Designing an antibody against a Rib/alpha-like domain

The surface this binder covers is a patch of beta strands and adjoining loops on a Rib/alpha-like domain-containing protein from Lactobacillales. The binder is an antibody Fv with heavy and light chains, and residues are numbered sequentially along each chain. All structures and binding outcomes here are computed predictions, and none comes from an assay.

Target: DTYTGTQTEPGKNPSDPTSVTVPKTQADDFTPKGQDVPAKVGGTPKAEDGISNKGDLPSGTTYEWKDEPDTTTPGDKPATVVVTYPDGSKDEVPVTVKVTEPAKEDSVPP

Starting binder: VH: QVQLVQSGAEVKKPGSSVKVSCKASGGLFPKALISWVRQAPGQGLEWMGGIVTKHDFTNYAQKFQGRVTITADESTSTAYMELSSLRSEDTAVYYCARGPEPYGAGSNGLDVWGQGTLVTVSS VL: AIRMTQSPSSVSASVGDRVTITCRASQGVSNYFAWYQQKPGRAPKLLISTGSSLGSGVPSRFSGGGSGRGFTLTISSLQLEDFATYYCQQQYYWPWTFGQGTKVEIK

This is the structural model for those sequences.
């Protein structure tokens, strides 16, 4: 839904304890939460898998990595999901991409 | 502008716990990474873990996993680090430090530091 | 964890000298590194941030270079206030790790 009004009357004193500033953007209104993203060496993990509460976000929200995670080496990699709302506003959500190697028994013959 | 003020020095016995506070007095920090870094006497800097409270993000260095808990209270702009099962080698100055808001915006350097809290662990 | 190895461990230099400190990572960390200055009894101060950007209020005689595994901090004309210990830090892997430090002593 388009959100175009204010909930306060024109000229209302901001110090009024019942006055609430209406959010201007969807990024101001929603709070995405991060979660760990597993990946295998060489994998291409999806940014959307880093957001644990996608169901709370508006329809049409998109997800992309700020910088593509480096999955060429194992380890815990800092990463950031850019959450873009239908109104064009954005949140940047920290996550950890946990890169692991495939199981050793399968990859190293005796 | 933004200042990080830590709780005072503590003397602890082995096996006990310590909880150090870090209050941000000059601005909002819910989207910043708040890190805890310690420095044993005569030694270098060691990152222990960090928190970004807005997005439910924490990460702990494996060395401290299971002994360290980092939390924050956004309403008071205060972060906490609790270290349990203390040993003599945990004697150190513990710093809180903050990077830019929002975390991940291309620069992650810790540009605001608390004054440090000396924790001494002795029998 | 990623090891960050600084060299030299210490350096003695005169006011006006050019001082270069190097830092080598055990694995590539792209441009996700920082340099800090620490004077005795004080908290560290950020000098160089990610991508070799100068921190706020840092004199232009400080510069950072390198990427991948090898990084430098250069002080183009050493001043008396630059007596300190310098630490590199990588920010590409968790946990973030620091180098062991380089003490700069003024002759």
């Amino acid at each position: 839904d388009t959100y175009t009004g204010t909930q306060t009357e024109p000229g209302k004193n901001p110090s009024d304890p019942t006055s609430v500033t209406v959010p201007k953007t969807q990024a101001d209104d929603f709070t995405p939460k991060g979660q760990d993203v597993p990946a295998k060496v060489g994998g291409t993990p999806k940014a959307e898998d880093g957001i644990s509460n996608k169901g709370d976000l508006p329809s049409g929200t998109t997800y992309e990595w700020k910088d593509e995670p480096d999955t060429t080496t194992p380890g815990d990699k800092p990463a950031t999901v850019v959450v873009t709302y239908p109104d064009g506003s954005k949140d940047e959500v920290p996550v950890t991409v946990k890169v692991t190697e495939p199981a050793k028994e399968d990859s190293v013959p005796p | 502008q933004v200042q990080l003020v830590q709780s005072g020095a503590e003397v602890k016995k082995p096996g006990s716990s310590v909880k150090v506070s870090c209050k941000a007095s000059g601005g909002l920090f819910p989207k910043a990474l708040i890190s805890w870094v310690r420095q044993a006497p005569g030694q270098g800097l060691e990152w222990m873990g960090g928190i970004v409270t807005k997005h439910d993000f924490t990460n702990y260095a494996q060395k401290f996993q299971g002994r360290v808990t980092i939390t924050a209270d956004e309403s008071t702009s205060t972060a906490y680090m609790e270290l349990s099962s203390l040993r003599s080698e945990d004697t150190a100055v513990y710093y809180c430090a903050r990077g830019p808001e929002p975390y991940g915006a291309g620069s992650n350097g810790l540009d605001v530091w608390g004054q440090g809290t000396l924790v001494t662990v002795s029998s | 964890a990623i090891r960050m190895t600084q060299s030299p461990s210490s350096v003695s230099a005169s006011v006006g000298d050019r001082v270069t400190i190097t830092c080598r990572a055990s694995q590539g960390v792209s441009n996700y590194f920082a340099w800090y200055q620490q004077k005795p009894g004080r908290a560290p101060k950020l000098l160089i941030s990610t991508g070799s950007s100068l921190g706020s209020g840092v004199p232009s005689r400080f510069s950072g270079g390198g990427s991948g595994r090898g990084f430098t901090l250069t002080i183009s004309s050493l001043q008396l206030e630059d007596f300190a210990t310098y630490y590199c830090q990588q920010q590409y892997y968790w946990p973030w790790t620091f180098g062991q430090g380089t003490k700069v002593e003024i002759k």

Each mutant is made from and compared with the incumbent, the best design so far.

Q: If the binder carries heavy Lys31→Arg, does predicted binding get stronger?

A: No, it stays about the same, and the incumbent remains. Neither positively charged side chain makes lasting contact with the target from this CDR-H1 position.

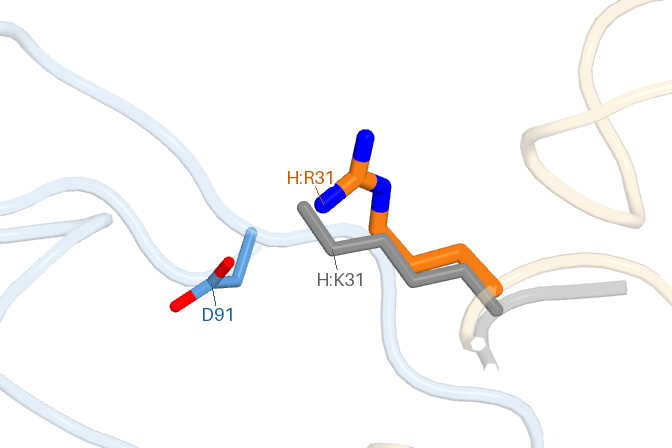
Heavy Lys31→Arg near target Asp91, with the old side chain gray, the new one orange and the target blue. Dashes in these pictures mark polar contacts in a single prediction; a bond that most other predictions lack is treated as absent in the text.

Q: Does light Tyr92→Met push modelled affinity up or down?

A: Neither, it seems, so tyrosine stays. In CDR-L3, it rests against target Asp70 and hydrogen-bonds to it. Methionine keeps only the packing, suggesting that tyrosine's ring and hydroxyl are dispensable.

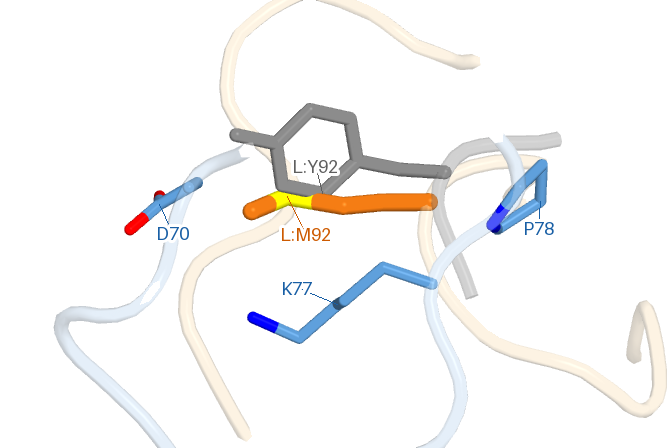
Light Tyr92→Met with target Asp70, Lys77 and Pro78.

Q: What is the expected effect of heavy Gly104→Lys?

A: It is expected to diminish binding and is dropped. The backbone of this CDR-H3 glycine hydrogen-bonds to target Lys66, whereas the mutant cannot be placed reliably. A long, positive side chain may crowd the loop or repel that target lysine.

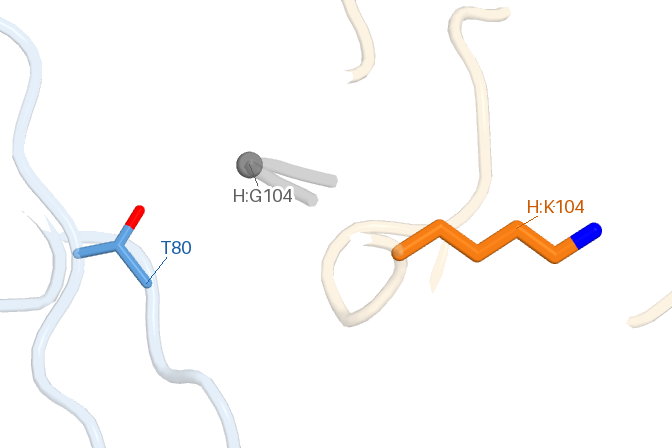
Heavy Gly104→Lys with target Thr80.

Q: Does light Gly51→Ala make this a weaker binder in the prediction?

A: Not weaker, just about equivalent, so glycine stays. This CDR-L2 position has no consistent contact with the target, with or without the extra methyl group.

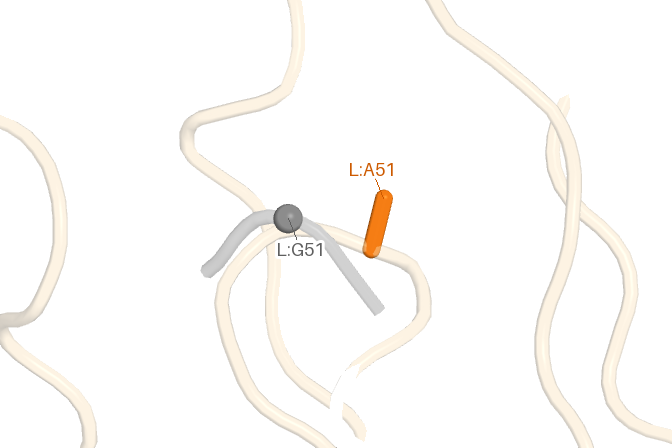
Close-up of light Gly51→Ala.

Q: With heavy Asp56→His, does computed binding get stronger?

A: No, it weakens greatly, and the incumbent stands. The CDR-H2 aspartate lies against target Lys33 and forms a salt bridge with it. The mutant has no dependable bound arrangement, probably because a mostly neutral histidine cannot replace the negative charge.

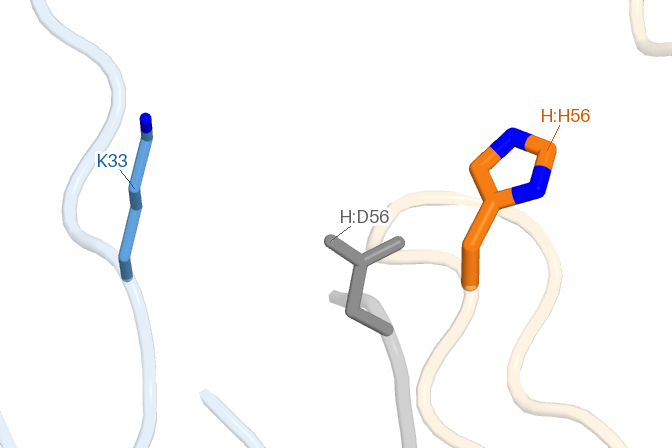
Heavy Asp56→His with target Lys33.

Q: Does heavy Lys54→Phe move predicted affinity up or down?

A: Far down, so lysine stays. This CDR-H2 residue packs against target Thr31, while its backbone hydrogen-bonds to target Lys33. How the mutant sits is uncertain, but a rigid, nonpolar ring may suit this polar patch poorly.

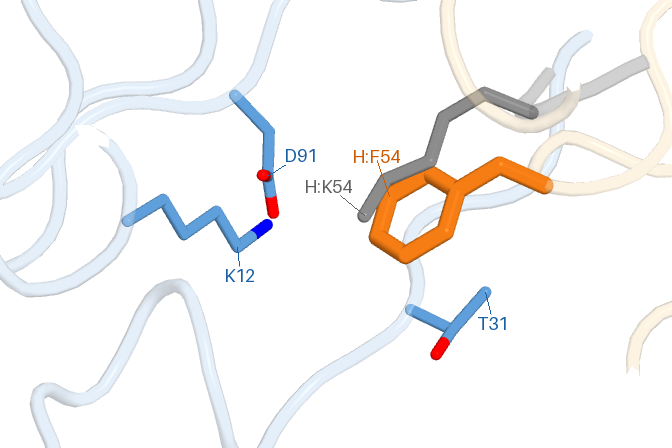
Heavy Lys54→Phe with target Lys12, Thr31 and Asp91.

Q: What is heavy Glu101→Ile expected to do to binding?

A: It is expected to enhance binding, and this mutant becomes the incumbent. The CDR-H3 glutamate has no stable partner on the target, whereas isoleucine packs against target Pro94, whose nonpolar ring plausibly prefers a hydrocarbon neighbour to a charge.

Other contacts shift too. Heavy Lys54 gains a salt bridge to target Asp91, and heavy Pro102 meets target Pro78 and hydrogen-bonds through its backbone to target Thr80. Heavy Tyr103 leaves target Pro94, and heavy Gly104 loses its bond to target Lys66.

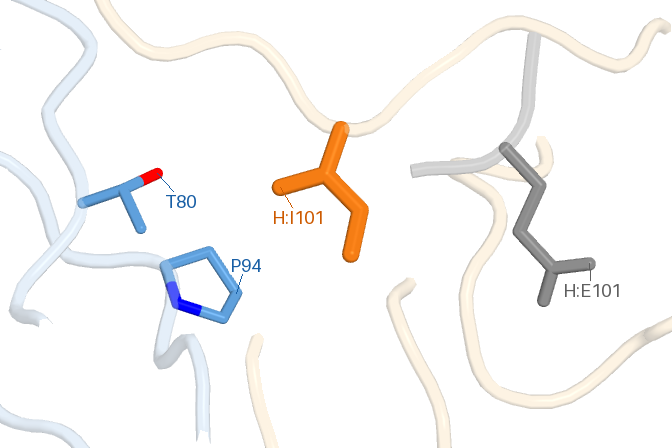
Heavy Glu101→Ile with target Thr80 and Pro94.

Q: Is the binder predicted to be weaker with heavy Asn59→Gly?

A: Yes, much weaker, and the substitution is dropped. In the incumbent, this CDR-H2 asparagine only grazes target Thr96, yet the mutant cannot be positioned with confidence. So slight a contact does not explain the loss, though glycine may loosen the local backbone.

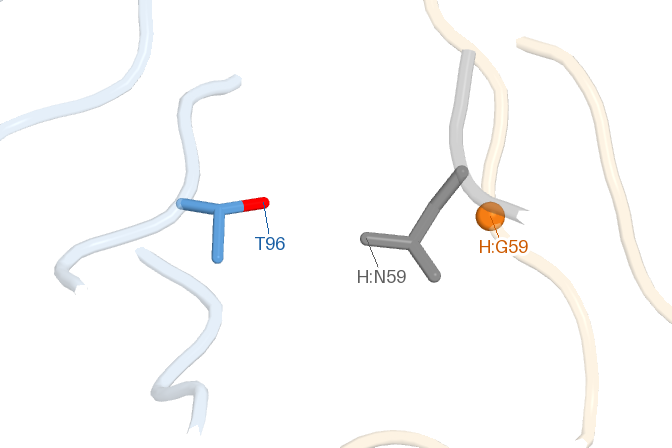
Heavy Asn59→Gly with target Thr96.

Q: If the binder carries light Trp96→Tyr, does modelled binding strengthen?

A: No, it weakens sharply, so tryptophan stays. Either ring at this CDR-L3 position merely brushes target Pro78, but in the mutant heavy His55 stops packing against target Pro32. The direct contacts explain little, and the larger ring may instead support the surrounding loops.

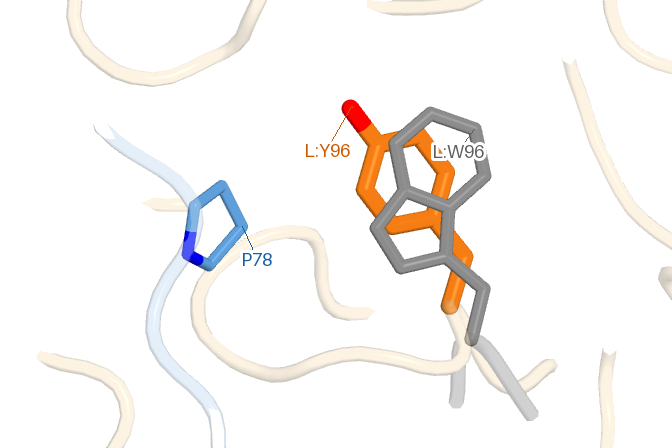
Light Trp96→Tyr with target Pro78.

Q: Which way does heavy Phe57→Met push computed affinity?

A: Down, by a lot, and the incumbent holds. The CDR-H2 phenylalanine covers target Pro94 and Val95, while the mutant yields no trustworthy pose. Methionine is also nonpolar, so the ring's flat, rigid shape probably matters.

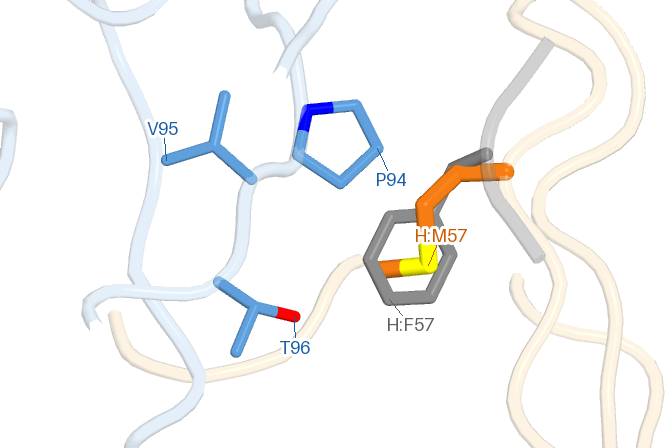
Heavy Phe57→Met with target Pro94, Val95 and Thr96.

Q: What effect on binding is expected from heavy Tyr103→Gly?

A: Binding is expected to improve, and the substitution joins heavy Ile101 in the incumbent. The CDR-H3 tyrosine leans on target Lys66, whereas glycine lightly touches target Pro78, Ala79 and Thr80. These faint contacts hardly account for the gain, but shedding a bulky ring may let the loop settle along the strand.

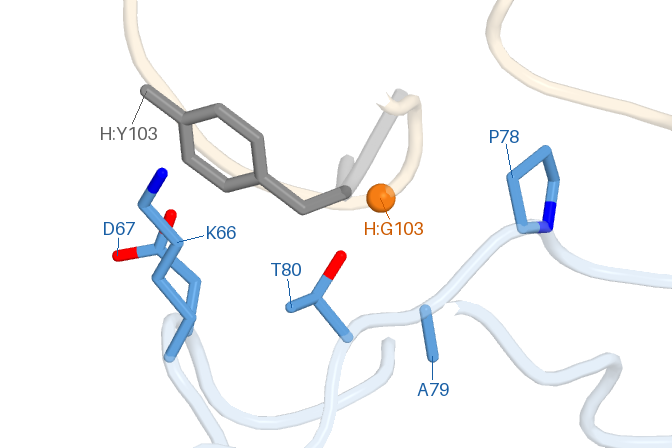
Heavy Tyr103→Gly with target Lys66, Asp67, Pro78, Ala79 and Thr80.

Q: Does heavy Ile101→Leu weaken predicted binding?

A: No, it is roughly equivalent, and isoleucine stays. Isoleucine lies against target Pro94, while leucine lies against target Glu92 on the same strand. The position seems to accept either branched, nonpolar shape.

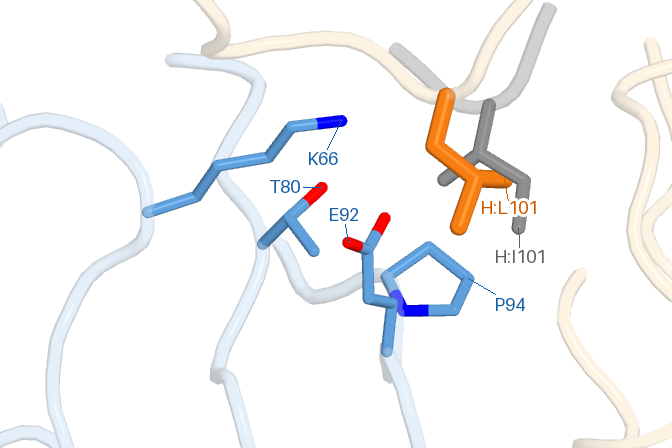
Heavy Ile101→Leu with target Lys66, Thr80, Glu92 and Pro94.

Q: With heavy Gly103→Ser, does modelled binding get stronger?

A: No, it stays about level, so glycine remains. Serine trades the faint contacts with target Pro78, Ala79 and Thr80 for packing against target Lys66 and a hydrogen bond to target Asp67. Since serine matches glycine and glycine beats tyrosine, small size may matter more than any particular contact.

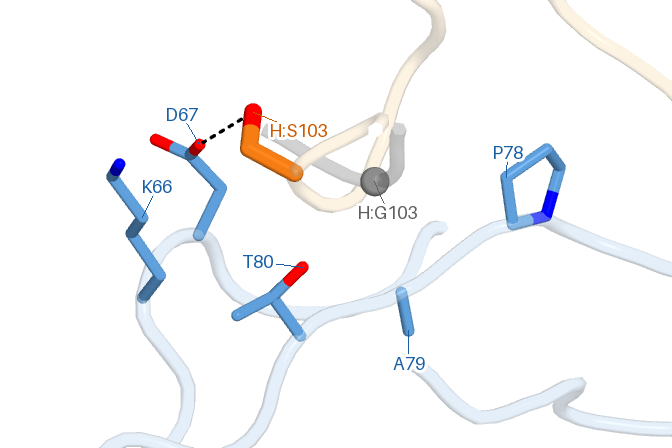
Heavy Gly103→Ser with target Lys66, Asp67, Pro78, Ala79 and Thr80.

Q: Does light Tyr92→Asn send predicted affinity up or down?

A: Up, and this mutant becomes the incumbent. Asparagine keeps the hydrogen bond to target Asp70 but gives up tyrosine's packing. In CDR-L1, light Gln27 gains a hydrogen bond to the backbone of target Pro74, and light Tyr32 gains one to target Asp67. A compact polar side chain may let that neighbouring loop approach, which would also fit the lack of gain from the longer methionine.

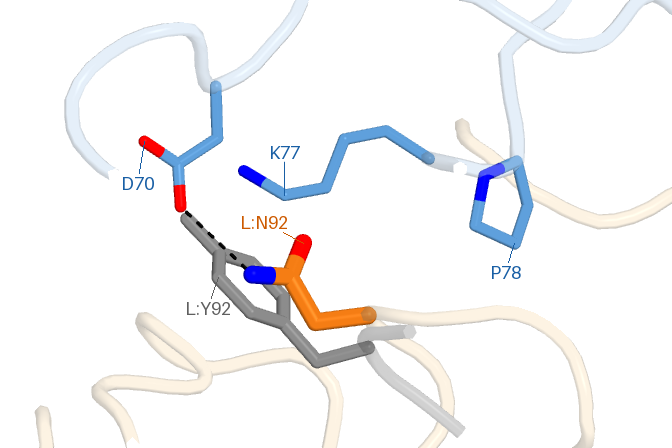
Light Tyr92→Asn with target Asp70, Lys77 and Pro78.

Q: What is the expected effect of heavy Phe57→Tyr?

A: Little change in binding is expected, and phenylalanine stays. Tyrosine preserves the ring's contacts with target Pro94 and Val95 and adds a hydrogen bond to target Thr96. However, heavy His55 loses its hydrogen bond to the backbone of target Pro32 and its packing against target Pro32 and Asp91. The gain and losses may cancel.

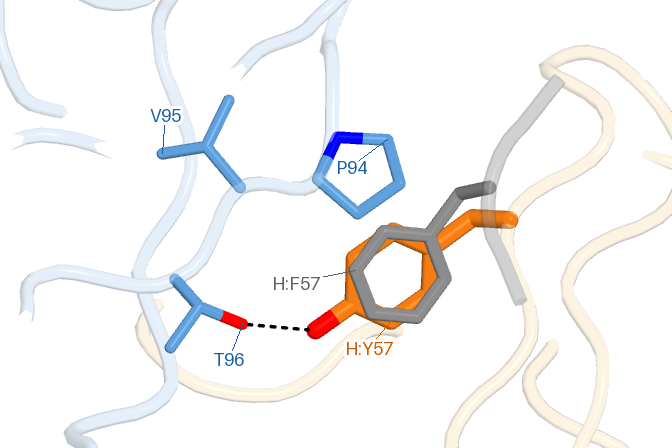
Heavy Phe57→Tyr with target Pro94, Val95 and Thr96.

The best design overall carries heavy Glu101→Ile/Tyr103→Gly and light Tyr92→Asn. It is predicted to bind far better than the starting binder, and its interface is modelled with confidence.

Final binder: VH: QVQLVQSGAEVKKPGSSVKVSCKASGGLFPKALISWVRQAPGQGLEWMGGIVTKHDFTNYAQKFQGRVTITADESTSTAYMELSSLRSEDTAVYYCARGPIPGGAGSNGLDVWGQGTLVTVSS VL: AIRMTQSPSSVSASVGDRVTITCRASQGVSNYFAWYQQKPGRAPKLLISTGSSLGSGVPSRFSGGGSGRGFTLTISSLQLEDFATYYCQQQNYWPWTFGQGTKVEIK

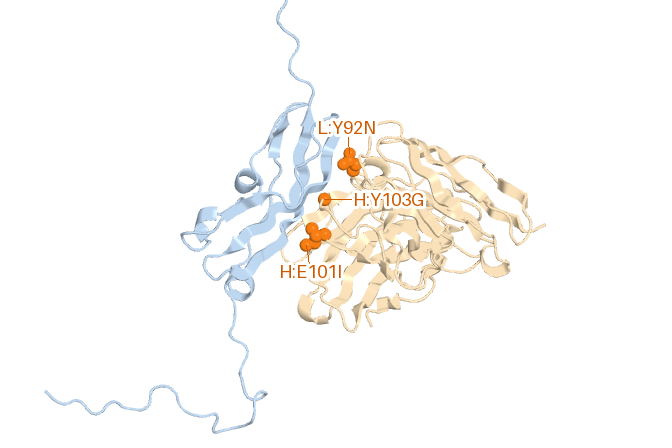
The whole final complex, with the target pale blue, the binder pale orange and the side chains that differ from the start as orange spheres.

Against this target, the predictions favor nonpolar cover for two prolines on its strands. Heavy Val52, His55, Phe57 and Ile101 gather around target Pro94, with an aromatic ring preferred at heavy 57 and a branched hydrocarbon at heavy 101. Heavy Pro102 and light Trp94 cover target Pro78. Light Trp94 also hydrogen-bonds to target Asp76 and Thr96, and light Tyr93 to target Thr73, although no mutant tests these two light positions.

Around that core, the predictions favor matched polar partners: negative heavy Asp56 for target Lys33, positive heavy Lys54 for target Asp91, and a short hydrogen-bonding side chain at light 92 for target Asp70. They also favor a small residue at heavy 103 and glycine over lysine at heavy 104. Changes to avoid are removing the charges at heavy 54 and 56, losing the ring at heavy 57, and trimming heavy Asn59 or light Trp96, both of which appear to matter more than their slight contacts suggest.